Nanobody variants against ureidoglycolate lyase

The target is ureidoglycolate lyase from Achromobacter: MARDMNDCPRVIRPRPLTPEAFAPYGEVIAHQGAERRHYLTEPMRHGPEVVRQAGWVSRVQAAPAGPIEIRLMERHRHAAQSFVPLTASPYLVVVAPTGADGLPDMARLEAFLATGSQGVCYRVGAWHHGLTVLQGPAEFLVLMGQTGRGDDDEFWQAPAPHAVVSLSD

The starting nanobody, numbered sequentially along its chain, is: DVQLVESGGGLVQAGGSLRLSCAASGFTSSIALMYWGRQAPGKGREWVSGITVKNDDTAYASSVKGRFTISRDNAKNTLYLQMNNLKPEDTALYYCARVEISDGYFEYWGQGTQVTVSS

The predicted pose of the binder on its target:
Amino acid sequence: MARDMNDCPRVIRPRPLTPEAFAPYGEVIAHQGAERRHYLTEPMRHGPEVVRQAGWVSRVQAAPAGPIEIRLMERHRHAAQSFVPLTASPYLVVVAPTGADGLPDMARLEAFLATGSQGVCYRVGAWHHGLTVLQGPAEFLVLMGQTGRGDDDEFWQAPAPHAVVSLSD
Amino acid sequence: DVQLVESGGGLVQAGGSLRLSCAASGFTSSIALMYWGRQAPGKGREWVSGITVKNDDTAYASSVKGRFTISRDNAKNTLYLQMNNLKPEDTALYYCARVEISDGYFEYWGQGTQVTVSS
Repeated sequence: MARDMNDCPRVIRPRPLTPEAFAPYGEVIAHQGAERRHYLTEPMRHGPEVVRQAGWVSRVQAAPAGPIEIRLMERHRHAAQSFVPLTASPYLVVVAPTGADGLPDMARLEAFLATGSQGVCYRVGAWHHGLTVLQGPAEFLVLMGQTGRGDDDEFWQAPAPHAVVSLSD
Repeated sequence: DVQLVESGGGLVQAGGSLRLSCAASGFTSSIALMYWGRQAPGKGREWVSGITVKNDDTAYASSVKGRFTISRDNAKNTLYLQMNNLKPEDTALYYCARVEISDGYFEYWGQGTQVTVSS
């Protein structure tokens, strides 16, 4: 008699961004360990069709207050993409594993709260939501290989009801 | 100077139709998605329908699927919502939104246009 609760939005609460939790999606850009250098595995990894390595500084406005609905996921099929904070602003990192159909597995959507001292490197093909800055504006150095053909981004529109990331209770 | 301006709302009898328009101007970043939302009195905001820019992939809330059709005219930079077989529960302020992806996720909203469906 009772309907499946699939018509209610899932509410996801972010957890702290840690290298261990983020490992399926990429690497946390921050120093770790006792050595002076902490090497990232391959933050500039790319496929054979990449013709240039690009970098830019992006200014990202803070999201409006309130719950954040996850309407759109993206991936970069040809290259890893790194975001390195240049300002001390916390931000939200939202990712999903790739399902068997090649689409984001939204049942396993995860949200992480990054400090302004942590960057991220998304692995080639990792499904993610665009950065959501919580206090802004924030600035990021962005690094990514590019094909030069305008096919560096792939978007996927999430079905309704959209998952919601809630930053409080 | 980003602007989204909705039009085409009004009063209509149940079973009737309306076509909403949303004219956009001042955008300089890549657009990934455009959508319609609505807010009825005393209720939260409800996503109604979205369309992706690259491949015109459309999606609809279950409450409107089969009755509403989203479309866009790239040359006019305009988003449309054709609403057929309107019901009193469709009464709401309808707003359009634009999602721009420029490393961050940005949503811009219009002021909305009122749709009132009388029984």

All structures and outcomes here come from computational prediction, and none has been measured in an experiment.

Q: What does the swap D103Y, in the binder's CDR3, do to the starting design?

A: The variant ranks far lower, so the start remains the reference, the best design so far. D103 hydrogen-bonds to target W56 and S58, fits against F83 and V142, and pairs backbones with L131. Tyrosine leaves no reliable pose, perhaps because its ring is too large for this site.

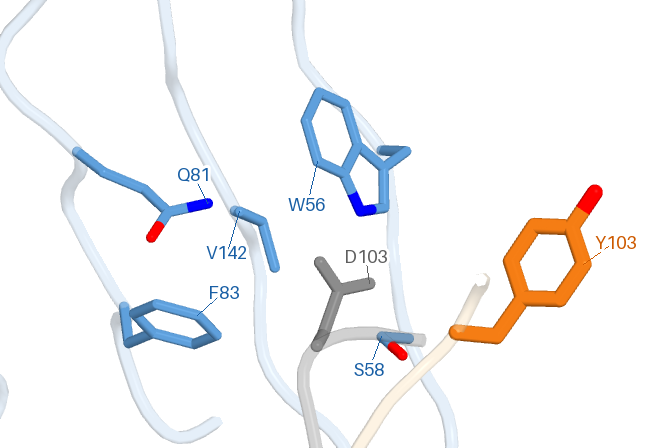
D103Y laid onto the earlier pose, with the old side chain gray, the new one orange and target residues, including W56, S58 and F83, blue. Only one of the repeated predictions is pictured each time, with dashes for its possible hydrogen bonds; the discussion ignores those that don't recur across predictions.

Q: How does D103R fare at the same position?

A: It is a far poorer predicted binder and cannot be placed with confidence. Arginine reverses the charge and, like tyrosine, adds bulk, which suggests that the site prefers a short hydrogen-bond acceptor.

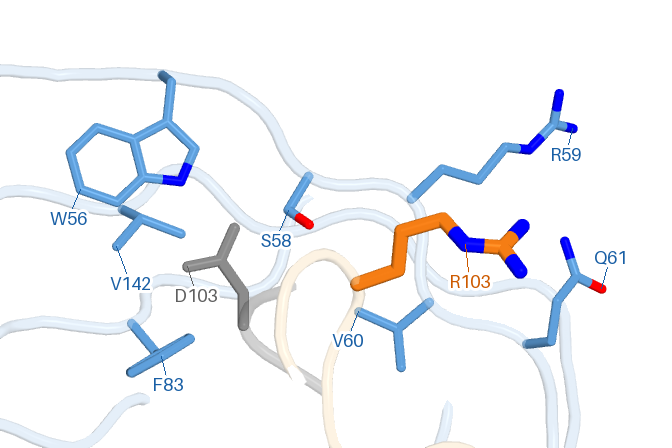
D103R laid onto the earlier pose, near target W56, S58, V60 and F83.

Q: What happens with D57K, in CDR2?

A: The swap is computed to be unfavorable. The backbone of D57 hydrogen-bonds to target Q157, while the lysine variant has an uncertain pose. Lysine could in principle make the same bond, so this contact does not explain the result.

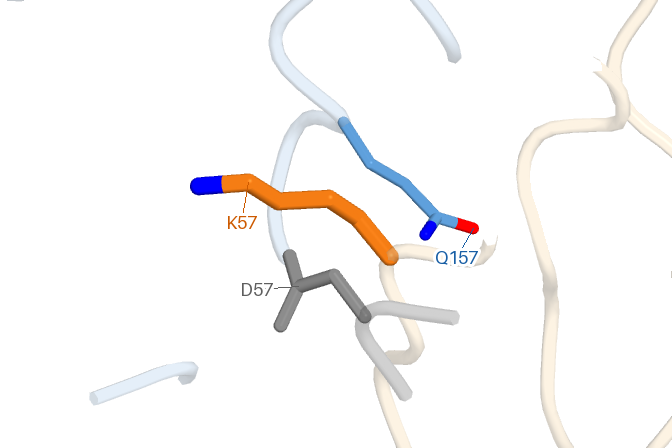
D57K beside target Q157.

Q: Where does Y105Q, in CDR3, rank?

A: It ranks higher and becomes the reference. Tyrosine lies against target H129 and G130 and pairs backbones with L131. Glutamine gives up that pairing but keeps the packing, and it hydrogen-bonds to H129 and the G130 backbone. These polar contacts may account for the gain.

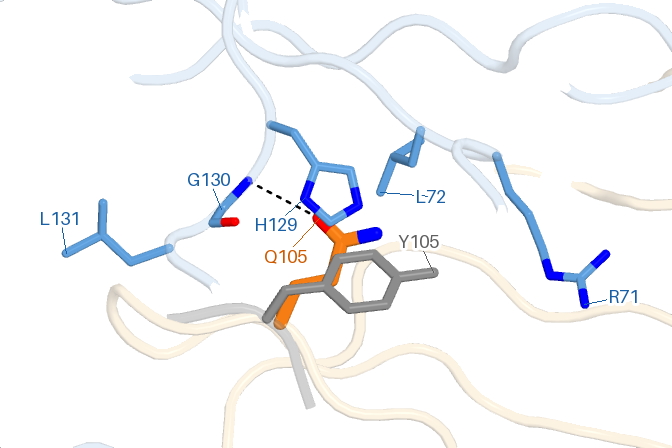
Y105Q with target H129, G130 and L131.

Q: What is the effect of T52I, in CDR2?

A: The variant is predicted to bind more tightly, and I52 joins Q105 in the reference. Threonine only grazes target Q157, whereas isoleucine rests against L72, F155 and Q157. A larger, nonpolar side chain probably covers the hydrophobic surface of L72 and F155 better.

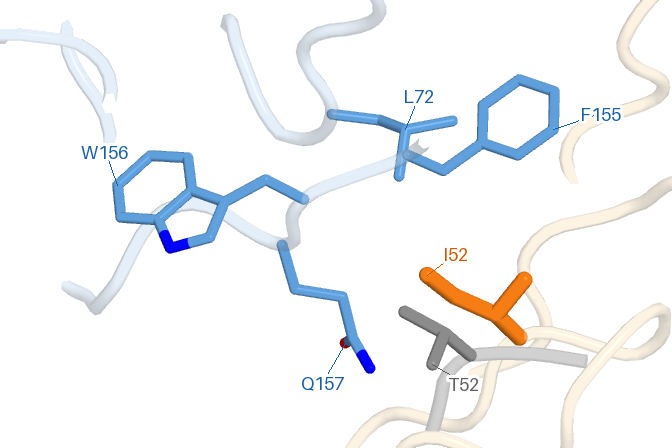
T52I among target L72, F155, W156 and Q157.

Q: How does Q105N, which shortens this CDR3 side chain, compare?

A: It ranks lower, and Q105 stays. Asparagine keeps the hydrogen bond and packing with target H129 and restores the backbone pairing with L131, but loses the packing against G130. The shorter amide may cover too little of this target loop.

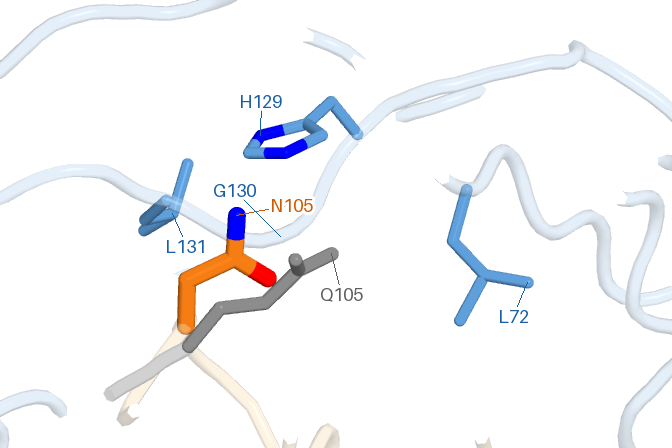
Q105N near target H129, G130 and L131.

Q: What does Y35Q do in CDR1?

A: It is expected to hurt greatly. Both side chains hydrogen-bond to target R71, but only tyrosine also packs against it. Aromatic rings make good partners for arginine's flat, charged end, and the hydrogen bond alone seems insufficient.

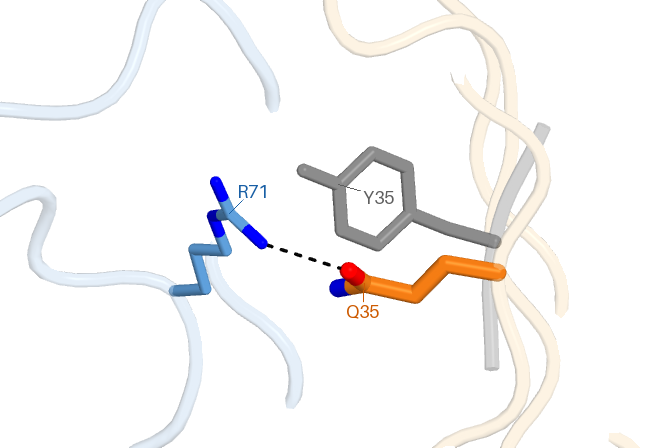
Y35Q next to target R71.

Q: What follows from I31G, also in CDR1?

A: The ranking is about the same, and the reference keeps I31. Isoleucine touches target F155, while glycine makes no lasting contact. Elsewhere, binder I101 gains packing against target E74. Either that compensates, or I31 contributes little.

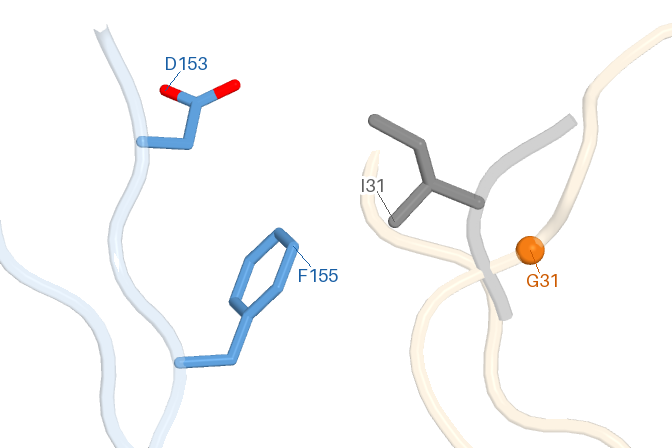
I31G with target D153 and F155.

Q: How does L33F+D57E, spanning CDR1 and CDR2, perform?

A: This variant is predicted to bind far more weakly. L33 sits against target R71, L72 and Q157, and phenylalanine loses R71. E57 keeps the backbone hydrogen bond to target Q157, but the pose shifts and binder G50 loses its own backbone bond to that residue. The bulkier ring may displace the binder, although neither swap is tested alone.

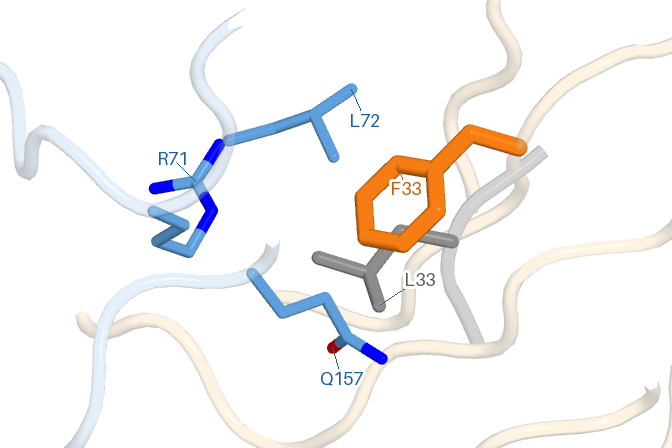
L33F, one swap of the pair, near target R71, L72 and Q157.

Q: What about E107W, in CDR3?

A: It is a poorer predicted binder. Glutamate forms a salt bridge with target R71, which tryptophan trades for contact with target P64. The new packing apparently does not repay the lost charge pair.

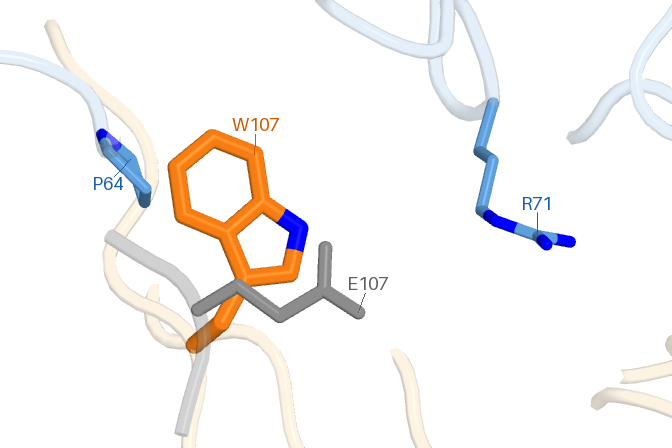
E107W with target P64 and R71.

Q: How does Q105R, in CDR3, change the prediction?

A: It is computed to be strongly unfavorable. Glutamine engages target H129 and G130, but arginine yields no dependable pose. Its length or its positive charge may suit this loop poorly.

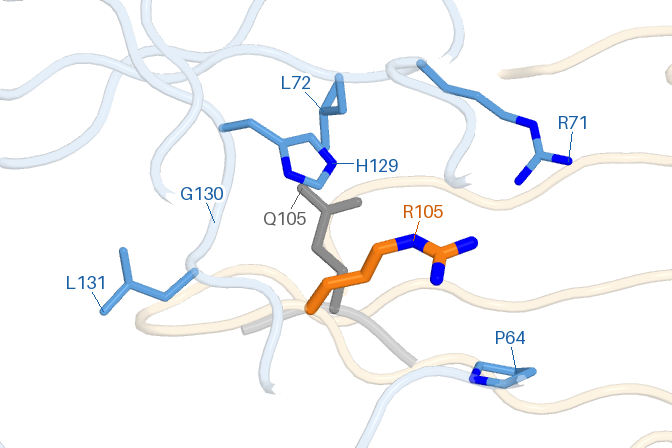
Q105R near target R71, H129, G130 and L131.

Q: What does L33T do in CDR1?

A: The variant ranks far lower. Leucine spans target R71, L72 and Q157, and with threonine the binder's placement becomes uncertain. A shorter, more polar side chain probably cannot fill the same space.

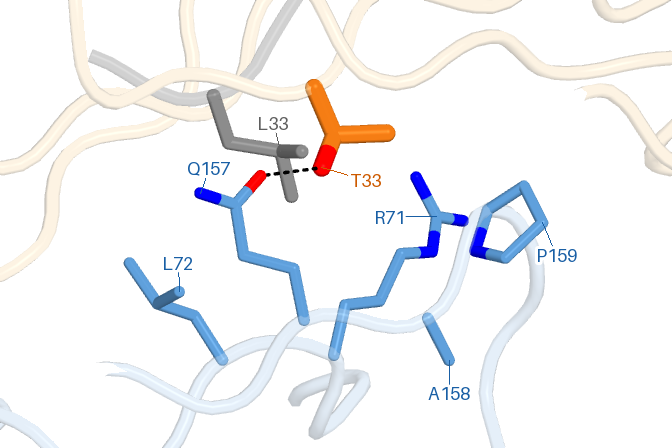
L33T among target R71, L72 and Q157.

Q: Where does I31N+Q105Y, in CDR1 and CDR3, stand?

A: It is a far better predicted binder, and both swaps enter the reference. N31 keeps the contact with target F155 and adds a hydrogen bond to D153. Y105 gives up the hydrogen bond to target H129, but lies against A63, I68, H129, G130 and T132 and pairs backbones with L131.

Elsewhere, binder K54 gains a salt bridge with target D153, and binder I101 reaches target M73 and E74. Binder D103 loses its packing with target F83 and its backbone bond to L131. Neither swap can take the credit alone. Tyrosine ranks below glutamine at 105 in the starting design and touches more of the target here, so its value may depend on the rest of the binder.

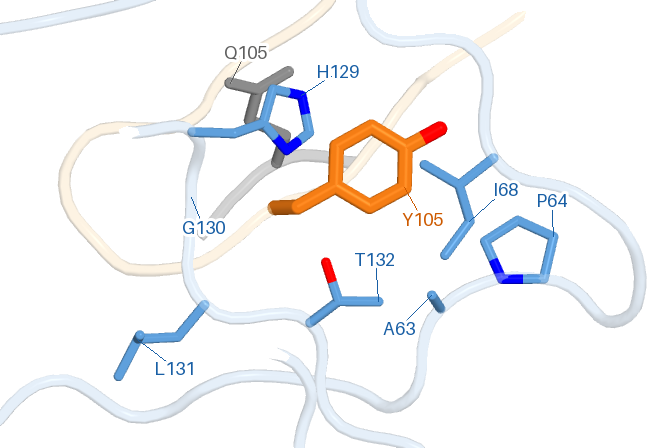
Q105Y, one swap of the pair, with target A63, I68, H129, G130, L131 and T132.

Q: What is the effect of A32P, in CDR1?

A: The swap is expected to hurt. Alanine only brushes target L72, and proline settles against L72 and F155, but neighboring binder N31 loses its hydrogen bond to target D153. Proline's rigid backbone may reshape the loop at a cost greater than the packing it adds.

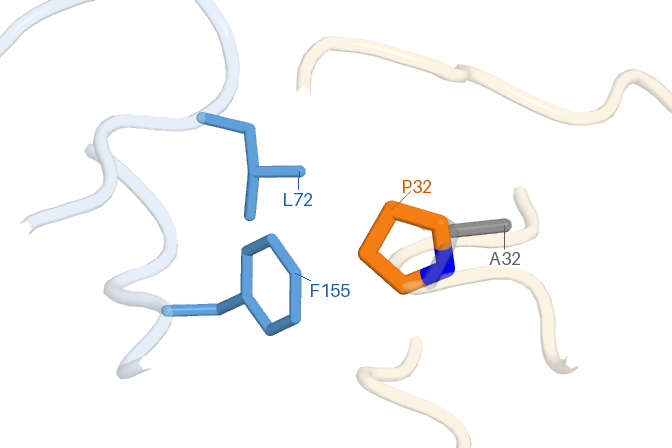
A32P beside target L72 and F155.

Q: How does I51V, in CDR2, compare?

A: It is computed to be roughly neutral, so I51 stays. Either side chain makes only glancing contact with target Q157, which may explain the tolerance. Binder F106 loses contact with target Q61 at no evident cost.

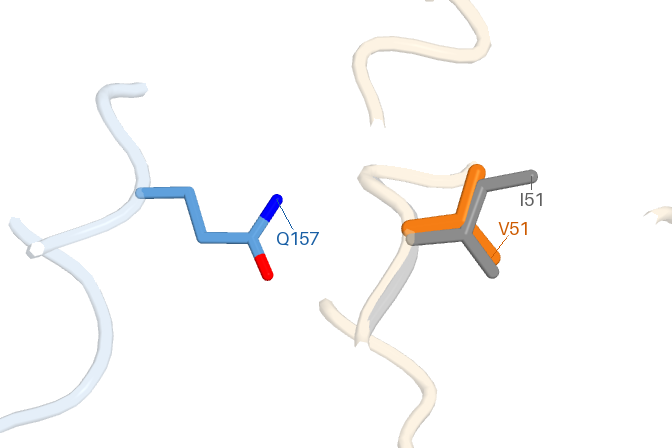
I51V near target Q157.

Q: What happens with L33K, in CDR1?

A: Binding is predicted to be far weaker. Leucine fits against target R71, L72 and Q157, whereas lysine gives no trustworthy pose. A positive charge is probably unwelcome beside the positive R71 and nonpolar L72.

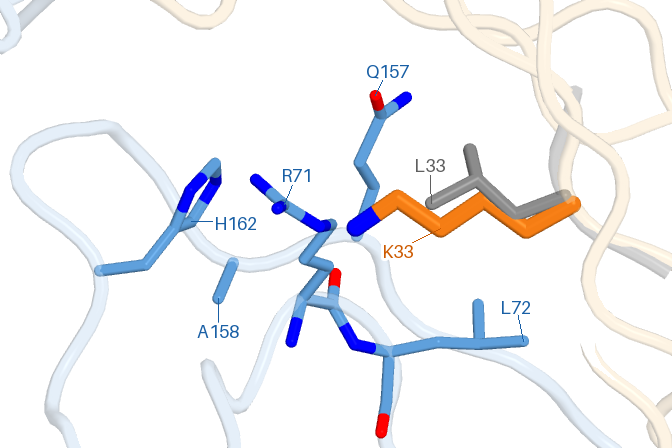
L33K laid onto the earlier pose, near target R71, L72 and Q157.

The best design overall is the reference reached with I31N+Q105Y, and it ranks far higher than the start. Because position 105 returns to tyrosine, its net change is I31N+T52I.

Its sequence is: DVQLVESGGGLVQAGGSLRLSCAASGFTSSNALMYWGRQAPGKGREWVSGIIVKNDDTAYASSVKGRFTISRDNAKNTLYLQMNNLKPEDTALYYCARVEISDGYFEYWGQGTQVTVSS

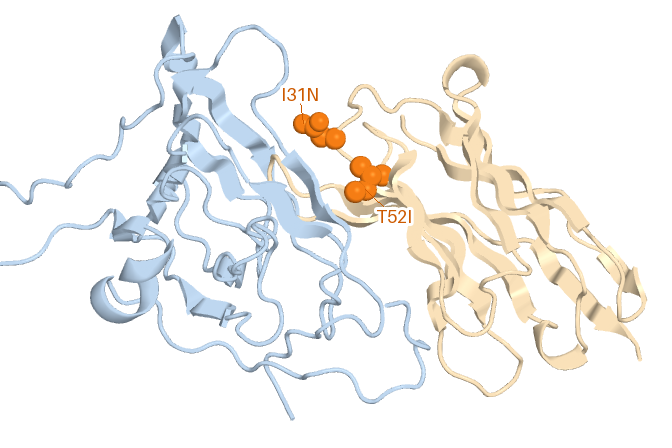
The whole final complex, with the target pale blue, the binder pale orange and the side chains that differ from the start, N31 and I52, as orange spheres.

The predictions favor a binder that covers the target surface around L72, F155 and Q157 with medium-sized aliphatic side chains, here L33, I52 and I101. For target R71, they favor an aromatic ring at binder position 35 and a negative charge at 107. Target W56 and S58 are best served by the short, acidic D103 of the binder.

In the top-ranked design, binder N31 and K54 give target D153 a hydrogen-bond donor and a positive partner. Binder position 105 does best with an uncharged side chain that covers target H129 and G130: glutamine in the starting context, or tyrosine alongside N31 and I52.

The predictions argue against bulky replacements at binder position 103, threonine or lysine at 33, asparagine or arginine at 105, lysine at 57, proline at 32, the pair L33F+D57E, and swaps that loosen the hold on target R71.